Swaps in a minibinder against translation initiation factor 5A

The binder covered a surface of translation initiation factor 5A built mostly from strands and loops, where exposed backbone and hydrophobic side chains lay among charged ones. All structures and binding effects here were computed, and experiments would be needed to confirm them.

Target sequence: MAVDRVFAQMGDLKIGKYVIIDDHPCRVVSMDKSKPGKHGAAKINVTAISLVNDSKHTLMKPSDADVEVPIVERKRAQIVSVTGNTAQLMDLVSYETFEVPIPDEMKNEIEAGKEIQYMDVMGHRILGRVYEGE

Starting binder, 77 residues: QRRVSDEEAEAQIRRLAELIAAGEFEEVYRVSKRQARAFRRVLRQRGVPASEIERLNPDYQTKEFLRAAGELLERYR

Predicted structure:
């Protein structure tokens, strides 16, 4: 059985890092702490963007509460081809080929022949940093 | 709210230790106390001495905690 997550603590979340909200792997984009009156523990309101579909997700829990965070695998691939808004990649270890959508902000970086980092998270493959090859 | 079974916790230790050894582990949050207790419970069930388990400090660095836990899981196979 492939495990895809562990429990972390709300107070340890950081902007730019990952969290699971609504069963989506998300990147944290903002965090607000609030202290409800005299009766409440500090609460953290997290806003995050789904790595899968760019949807906005929020979560509000006490700072000492558990939260699920994804197990993220960092992998490397070669860009084999680019067709429209889709790139074909080949993993440099397994040699498996697959297609991923190209985010708009990366269109100028994606070229066949280049090496790229991608994440494997909760069964999703998401483009990351492009490397200039050797 | 999900609970961490013994089978899930053992699989988590093994998978994370493998990712760390391969240099493929991306995220390094502290695991929660609930998660750490589940990991320690699995090690106790395998017969790992309490003194070795107590040296695993989940509050410092998750990579070092998980690497050590994976090594213990293999040694007390």
């Amino acid at each position: 059985m492939a495990v895809d997550r562990v429990f972390a603590q709300m107070g340890d979340l950081k902007i730019g890092k990952y969290v699971i909200i609504d069963d989506h792997p998300c990147r944290v984009v903002s965090m607000d702490k609030s202290k409800p009156g005299k009766h409440g523990a500090a609460k953290i309101n997290v806003t995050a963007i789904s790595l899968v579909n760019d949807s906005k997700h929020t979560l509000m829990k006490p700072s000492d509460a558990d939260v699920e965070v994804p197990i993220v695998e960092r992998k490397r691939a070669q860009i084999v081809s680019v067709t429209g808004n889709t790139a074909q990649l080949m993993d440099l270890v397994s040699y498996e080929t697959f297609e991923v959508p190209i985010p708009d902000e990366m269109k100028n970086e994606i070229e066949a022949g280049k090496e790229i980092q991608y994440m494997d998270v909760m069964g999703h493959r998401i483009l990351g940093r492009v490397y200039e090859g050797e | 709210q999900r609970r961490v079974s013994d089978e899930e916790a053992e699989a988590q230790i093994r998978r994370l230790a493998e990712l760390i050894a391969a240099g493929e582990f991306e995220e390094v949050y502290r695991v929660s106390k609930r998660q750490a207790r589940a990991f320690r419970r699995v090690l106790r069930q395998r017969g790992v001495p309490a003194s070795e388990i107590e040296r695993l400090n989940p509050d410092y660095q998750t990579k070092e905690f998980l690497r050590a836990a994976g090594e213990l899981l293999e040694r007390y196979r």

The binder's first helix lay against target Val3, Val6, Ile71 and Glu73. The following loop ran from target Arg74 past Tyr18 and Asp12 to Phe7, where the second helix began. Each candidate carried swaps in the binder and was compared with the incumbent, the best design so far.

Introducing V4I, L16I, F25L and V28D gave a predicted improvement in binding. Binder Ile4 still rested on target Phe7, and Ile16 in the first helix on target Ile71. In the binder loop, Leu25 only grazed the target and Asp28 made no lasting contact. Binder Glu27 gained packing on target Tyr18, while Tyr29 and Arg34 lost some. These small shifts singled out no swap, and all four entered the incumbent.

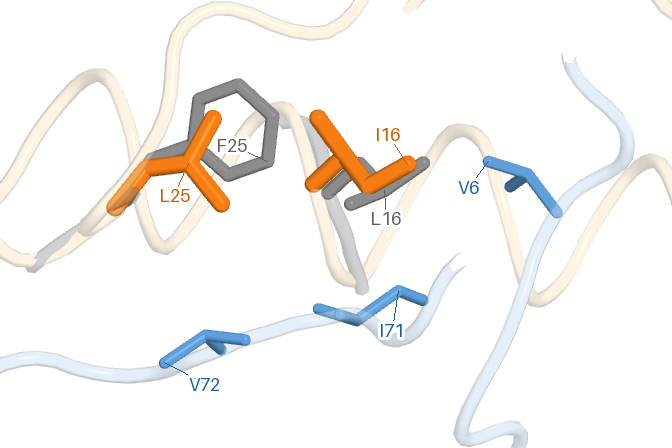
L16I and F25L near target Val6, Ile71 and Val72, with old side chains gray, new ones orange and target residues blue. Only one of the repeated predictions is pictured each time, with dashes for its possible hydrogen bonds; the text follows the consensus of the predictions, so the two can differ.

The short version for Q1Y, E8V, R30H and V31W was likely worse binding. Binder His30 still touched target Asp12 but lacked the arginine's salt bridge, and binder Arg2 lost its bridge to target Glu68. Trp31 stayed on target Val6 as valine had, while Tyr1 and Val8 offered little contact. The missing charge pairs probably mattered.

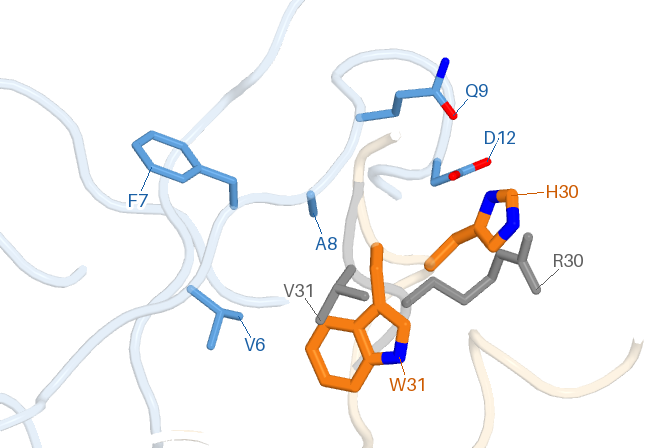
R30H and V31W near target Val6, Phe7 and Asp12.

For R15M, E27Q, S32D and Q35E, the predicted change in binding was a large decrease. No reliable pose emerged. Methionine could not reproduce binder Arg15's salt bridge to target Glu73, and Gln27 gave up the charge paired with target Lys17. Binder Ser32 had hydrogen-bonded to target Asp66, which an aspartate would probably repel.

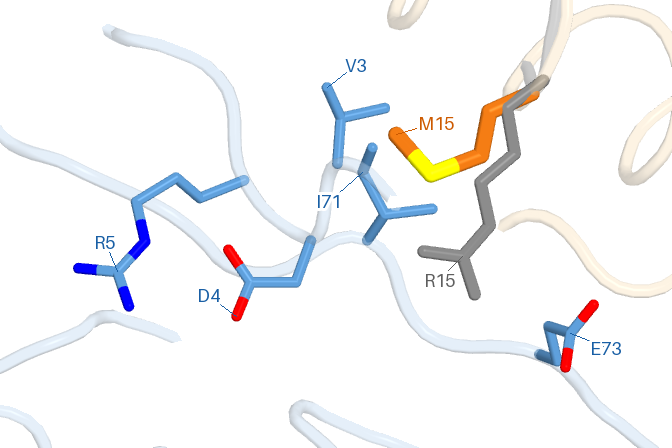
R15M near target Val3, Ile71 and Glu73, with the variant laid onto the earlier pose.

The computed effect of I16L with V42F was strongly unfavorable. The restored binder Leu16 touched target Val6 as well as Ile71, yet binder Ala11 and Arg15 lost contacts with target Val3, and Gln35 left target Val6. Position 42, in the second helix, had no stable target contact either way, so phenylalanine may have disturbed the binder's own packing.

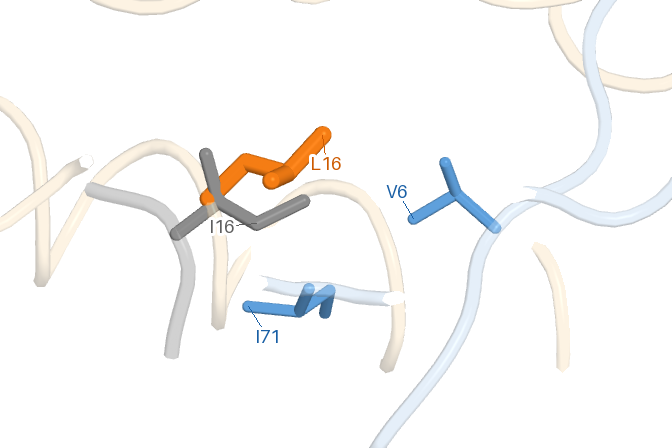
I16L beside target Val6 and Ile71.

The modelled interaction between the target and the Q12A, E26K candidate suffered badly. Its placement was uncertain. Binder Gln12 had lain against target Val3 and Val6 and hydrogen-bonded to the backbone of Arg5, a bond alanine's side chain cannot make. Lysine replaced binder Glu26's salt bridge partner charge for target Arg74 with a potentially repulsive one.

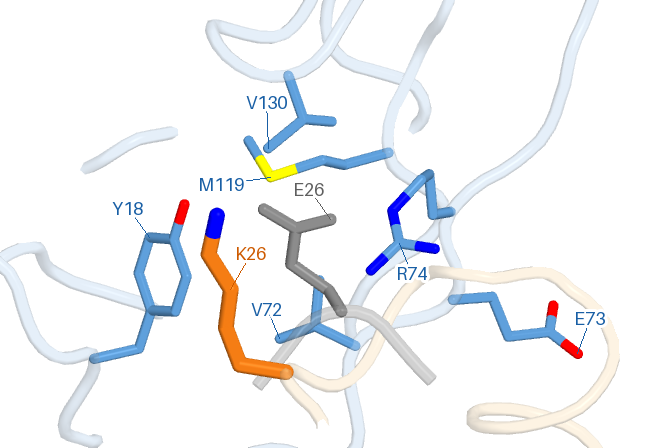
E26K near target Val72 and Arg74, with the variant laid onto the earlier pose.

R2E with Q12S was worth a look because it sharply impaired predicted binding. The binder shifted position, leaving its Ser12 just brushing target Val29. Binder Glu2 kept neither the arginine's packing on target Phe7 nor its salt bridge to Glu68. Charge reversal and a serine too short for glutamine's role were both plausible causes.

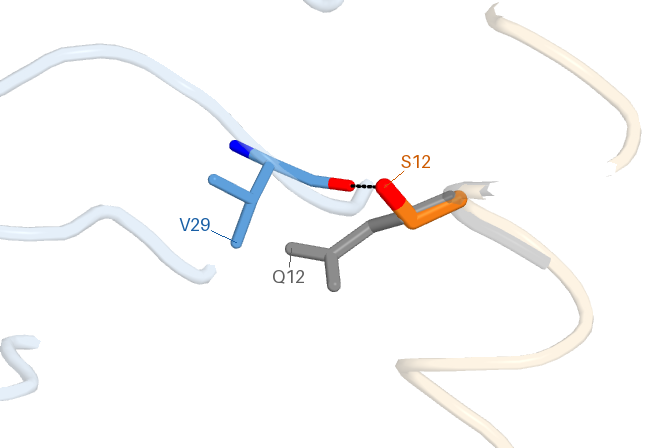
Q12S near target Val29, with the old binder laid onto the new pose.

Introducing Q1E, R2E, L19Q and F39I brought a steep decline in predicted binding. The complex could not be modelled confidently. Two acids at the binder's tip would have faced target Asp66 and Glu68, presumably unfavorably. Binder Leu19, which had leaned on target Glu73, became polar, while Phe39 had made no lasting target contact.

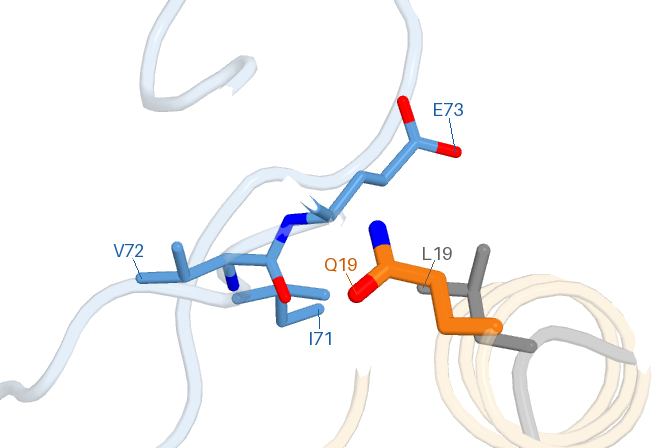
L19Q near target Ile71, Val72 and Glu73, with the variant laid onto the earlier pose.

In short, R15Y, E27F, Y29D and R30E meant likely much worse binding. No dependable pose remained. The swaps removed the charges that paired with target Glu73, Lys17 and Asp12, and the ring that lay on target Val69. New acids at binder positions 29 and 30 may also have been repelled by target Asp12.

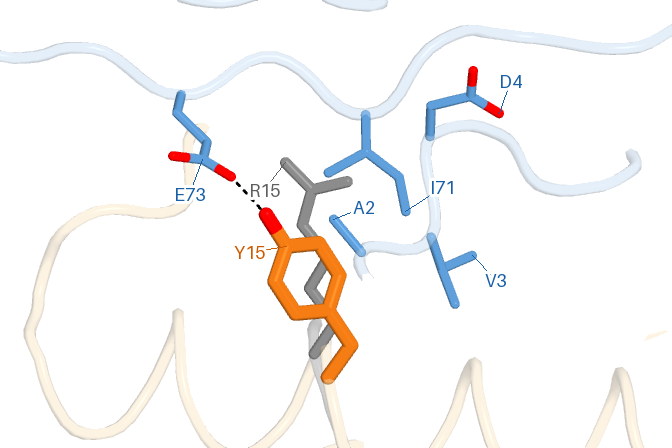
R15Y near target Val3, Ile71 and Glu73.

With Q12L and Q35F, computed binding showed a large decrease. The binder found no convincing placement. Both its glutamines had touched target Val6 while hydrogen-bonding to target backbone, Gln12 at Arg5 and Gln35 at Phe7. Hydrophobic replacements could offer packing but no such bonds, suggesting that this strand needed polar partners.

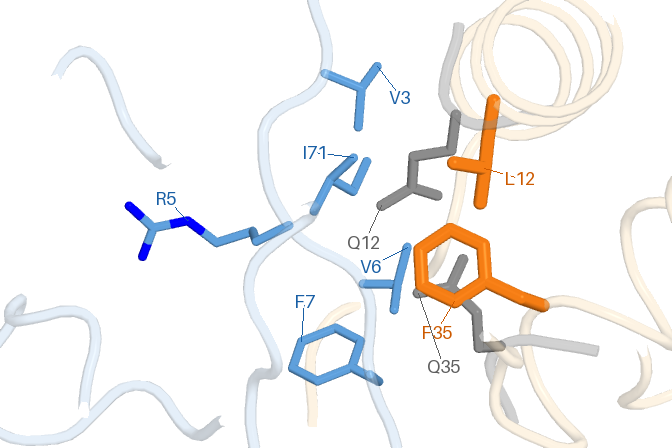
Q12L and Q35F near target Arg5, Val6 and Phe7.

The predicted effect of Q1E, R2Q, L25P and E27N was unfavorable. Binder Glu1 sat near the like charge of target Asp66, and Gln2 let go of target Phe7 and Glu68. Binder Asn27 traded target Lys17 and Tyr18 for Ile71 and Val72. Pro25 made no stable contact and may have distorted the loop, since binder Gly23 and Glu24 lost their backbone bonds to target Arg74, although Glu24 formed another hydrogen bond there.

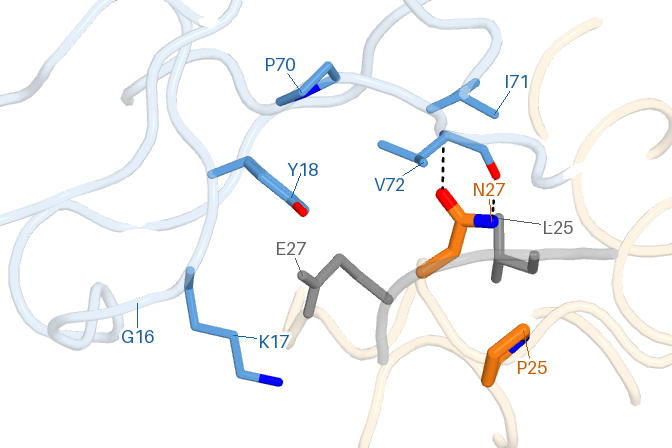
E27N and L25P near target Lys17, Tyr18, Ile71 and Val72.

The predicted interaction with the R2Q, Q35E candidate suffered severely. No pose was trustworthy. Binder Gln2 lacked the charge to pair with target Glu68. Glutamate kept the size of binder Gln35 but not its hydrogen-donating amide, a likely mismatch with the backbone of target Phe7.

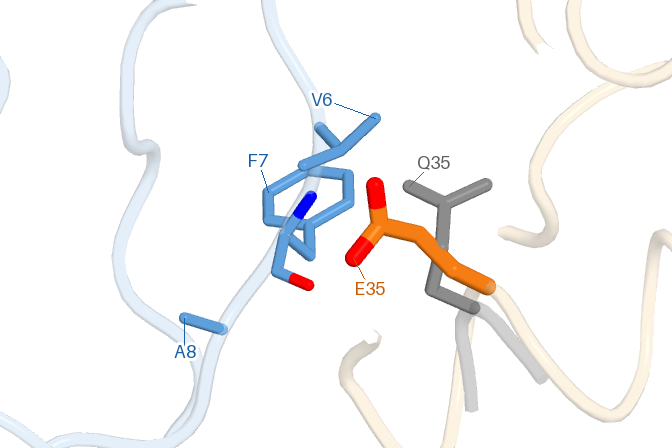
Q35E near target Val6, Phe7 and Ala8, with the variant laid onto the earlier pose.

E24D with V31A merited a look because it impaired modelled binding. Binder Asp24 behaved like the glutamate, pairing backbones with target Arg74 while sitting near the like-charged Glu73. Binder Ala31 lost valine's packing on target Val6. That seemed the likelier cost, even though binder Tyr29 gained contact with target Val6 and Gln35 with Phe7.

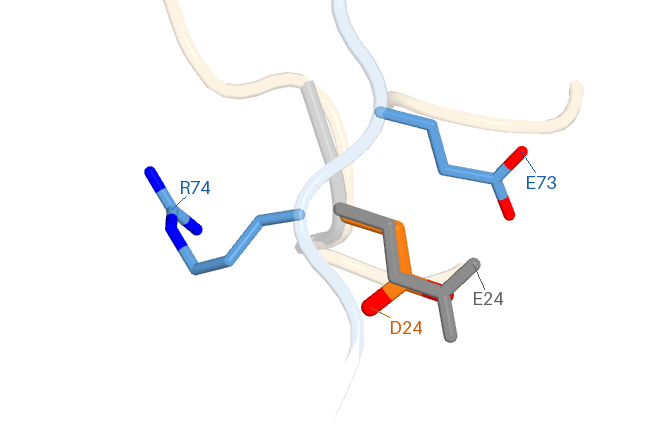
E24D beside target Glu73 and Arg74.

Introducing E26V and Y29L produced a predicted improvement in binding. Binder Val26 gave up the salt bridge to target Arg74, but kept the backbone pairing with Val72 and extended its packing to Val130. Binder Leu29 lay on target Val6, whereas tyrosine had touched Val69, and binder Ser32 and Lys33 gained contacts with target Gln9. Compact hydrophobic side chains apparently suited these valine-rich patches. Both swaps joined the incumbent.

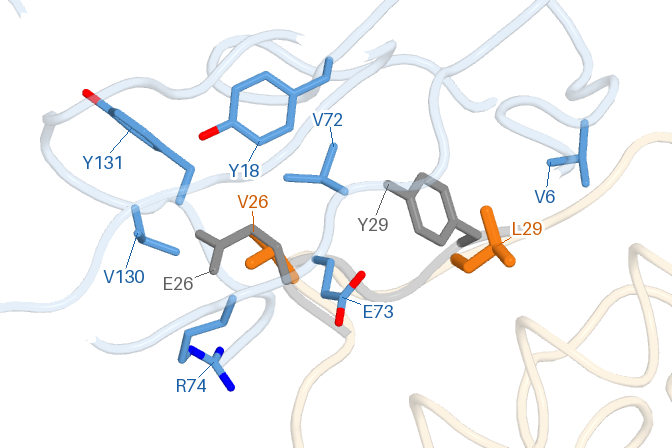
E26V and Y29L near target Val6, Val72, Arg74 and Val130.

The short version for E24Y, V26I, K33S and Q35L was likely far worse binding. Binder Tyr24 reached target Lys75, Ile26 touched Met119 instead of Val130, and Ser33 added a hydrogen bond to Gln9. However, binder Leu35 lost glutamine's bond to the backbone of target Phe7, which binder Gln12 now made, and binder Arg2 came away from target Phe7 and Glu68. The losses evidently outweighed the new contacts.

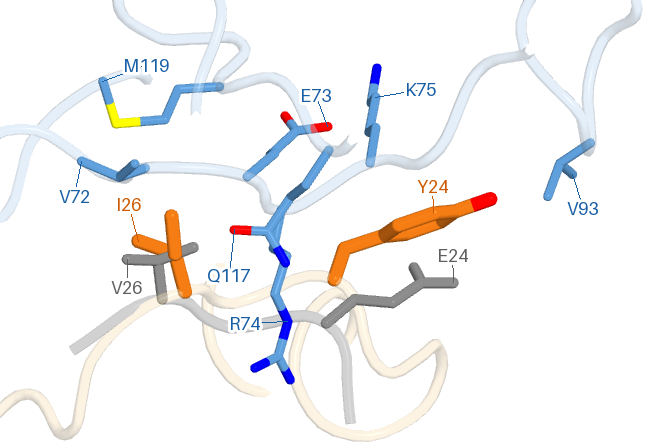
V26I and E24Y near target Val72, Arg74, Lys75 and Met119.

For R2L, G23N, S32R and Q35N, the expected change in binding was a large decrease. The pose was unresolved. Arginine probably crowded the spot where binder Ser32 nestled against target Phe7, Ala8 and Gln9, and Asn35 may have been too short to reach target backbone. Leu2 could not pair with target Glu68, and Asn23 replaced a flexible glycine bonded to target Arg74.

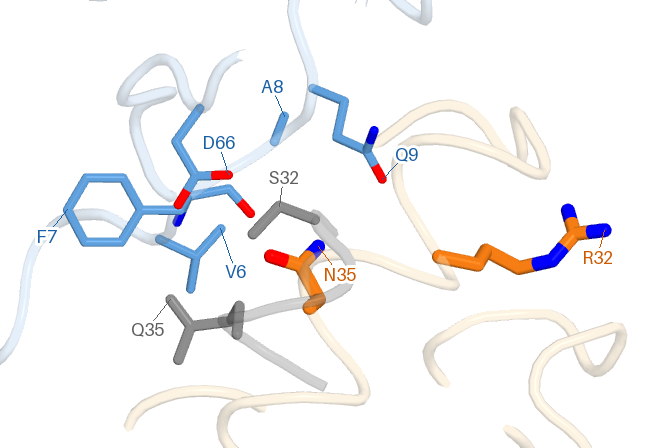
S32R and Q35N near target Phe7, Gln9 and Asp66, with the variant laid onto the earlier pose.

The modelled effect of R2K, S32M, K33T and R34I was highly unfavorable. No credible complex formed. Lys2 preserved the charge and binder Lys33 had bonded through its backbone, so suspicion fell more on the other swaps. They removed binder Ser32's hydroxyl and Arg34's positive charge, both partners of target Asp66.

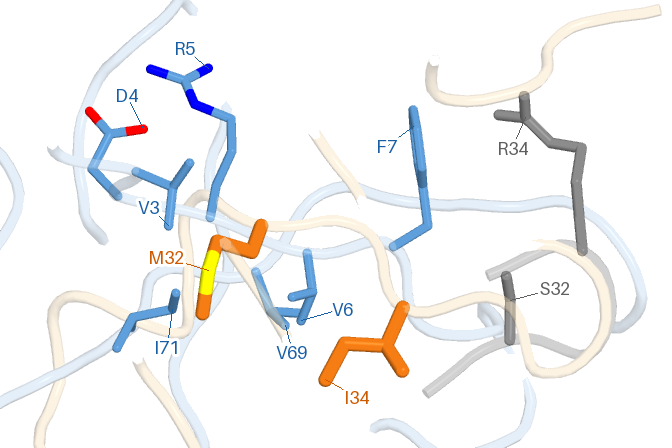
S32M and R34I near target Val6 and Phe7, with the variant laid onto the earlier pose.

The computed interaction with the R2N, L25M, E27Q, L29I candidate suffered. Binder Gln27 held on to target Tyr18 but not Lys17, and Met25 remained marginal. Binder Ile29 moved from target Val6 to Ala8, Asp12 and Val69, while binder Ser32, Lys33 and Gln61 lost contacts with target Gln9. Those losses, or Asn2's detachment from target Phe7 and Glu68, could explain the result.

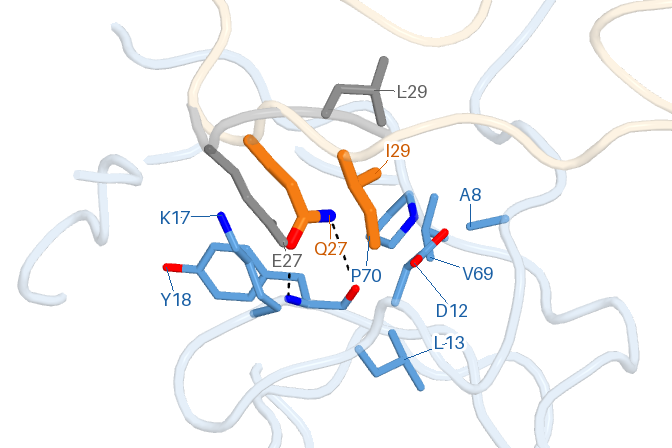
E27Q and L29I near target Ala8, Asp12, Tyr18 and Val69.

R15E with S32E was worth a look because it greatly impaired predicted binding. The binder had no reliable placement. Each swap put an acid opposite an acid, binder position 15 facing target Glu73 and position 32 facing target Asp66, so repulsion was the natural reading.

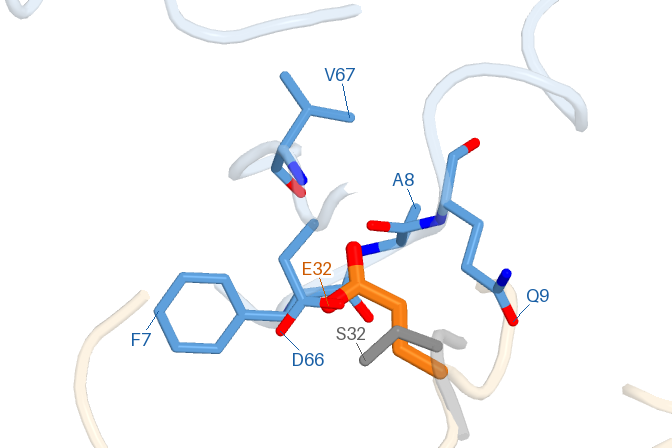
S32E near target Phe7, Gln9 and Asp66, with the variant laid onto the earlier pose.

The best design overall carried V4I, L16I, F25L, E26V, V28D and Y29L. It had a confidently modelled interface and was predicted to bind far better than the start.

Final binder: QRRISDEEAEAQIRRIAELIAAGELVEDLRVSKRQARAFRRVLRQRGVPASEIERLNPDYQTKEFLRAAGELLERYR

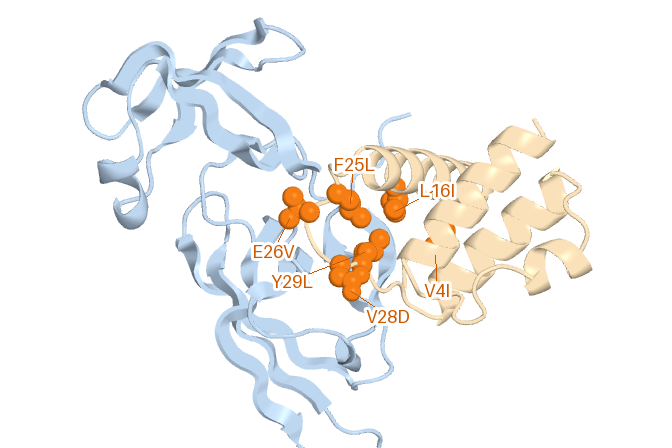
The final complex, with the target pale blue, the binder pale orange and side chains differing from the start as orange spheres.

Because swaps always came in groups, preferences at single positions remained inferences. The predictions favored binder arginines at 2, 15, 30 and 34, opposite target Glu68, Glu73, Asp12 and Asp66. They favored glutamines at binder positions 12 and 35 to bond with the backbone of target Arg5 and Phe7, and a small serine at 32 beside target Phe7 and Asp66. Moderate-sized hydrophobic side chains suited the rest: binder Ile4 on target Phe7, Ile16 on Ile71, Val26 on Val72 and Val130, and Leu29 and Val31 on Val6. The binder loop did best with its backbone paired to target Val72 and Arg74, and its Glu27 against target Lys17 and Tyr18. The predictions argued against acids facing the target's acids, larger or charged residues at binder position 32, and trading either glutamine's hydrogen bond for hydrophobic bulk.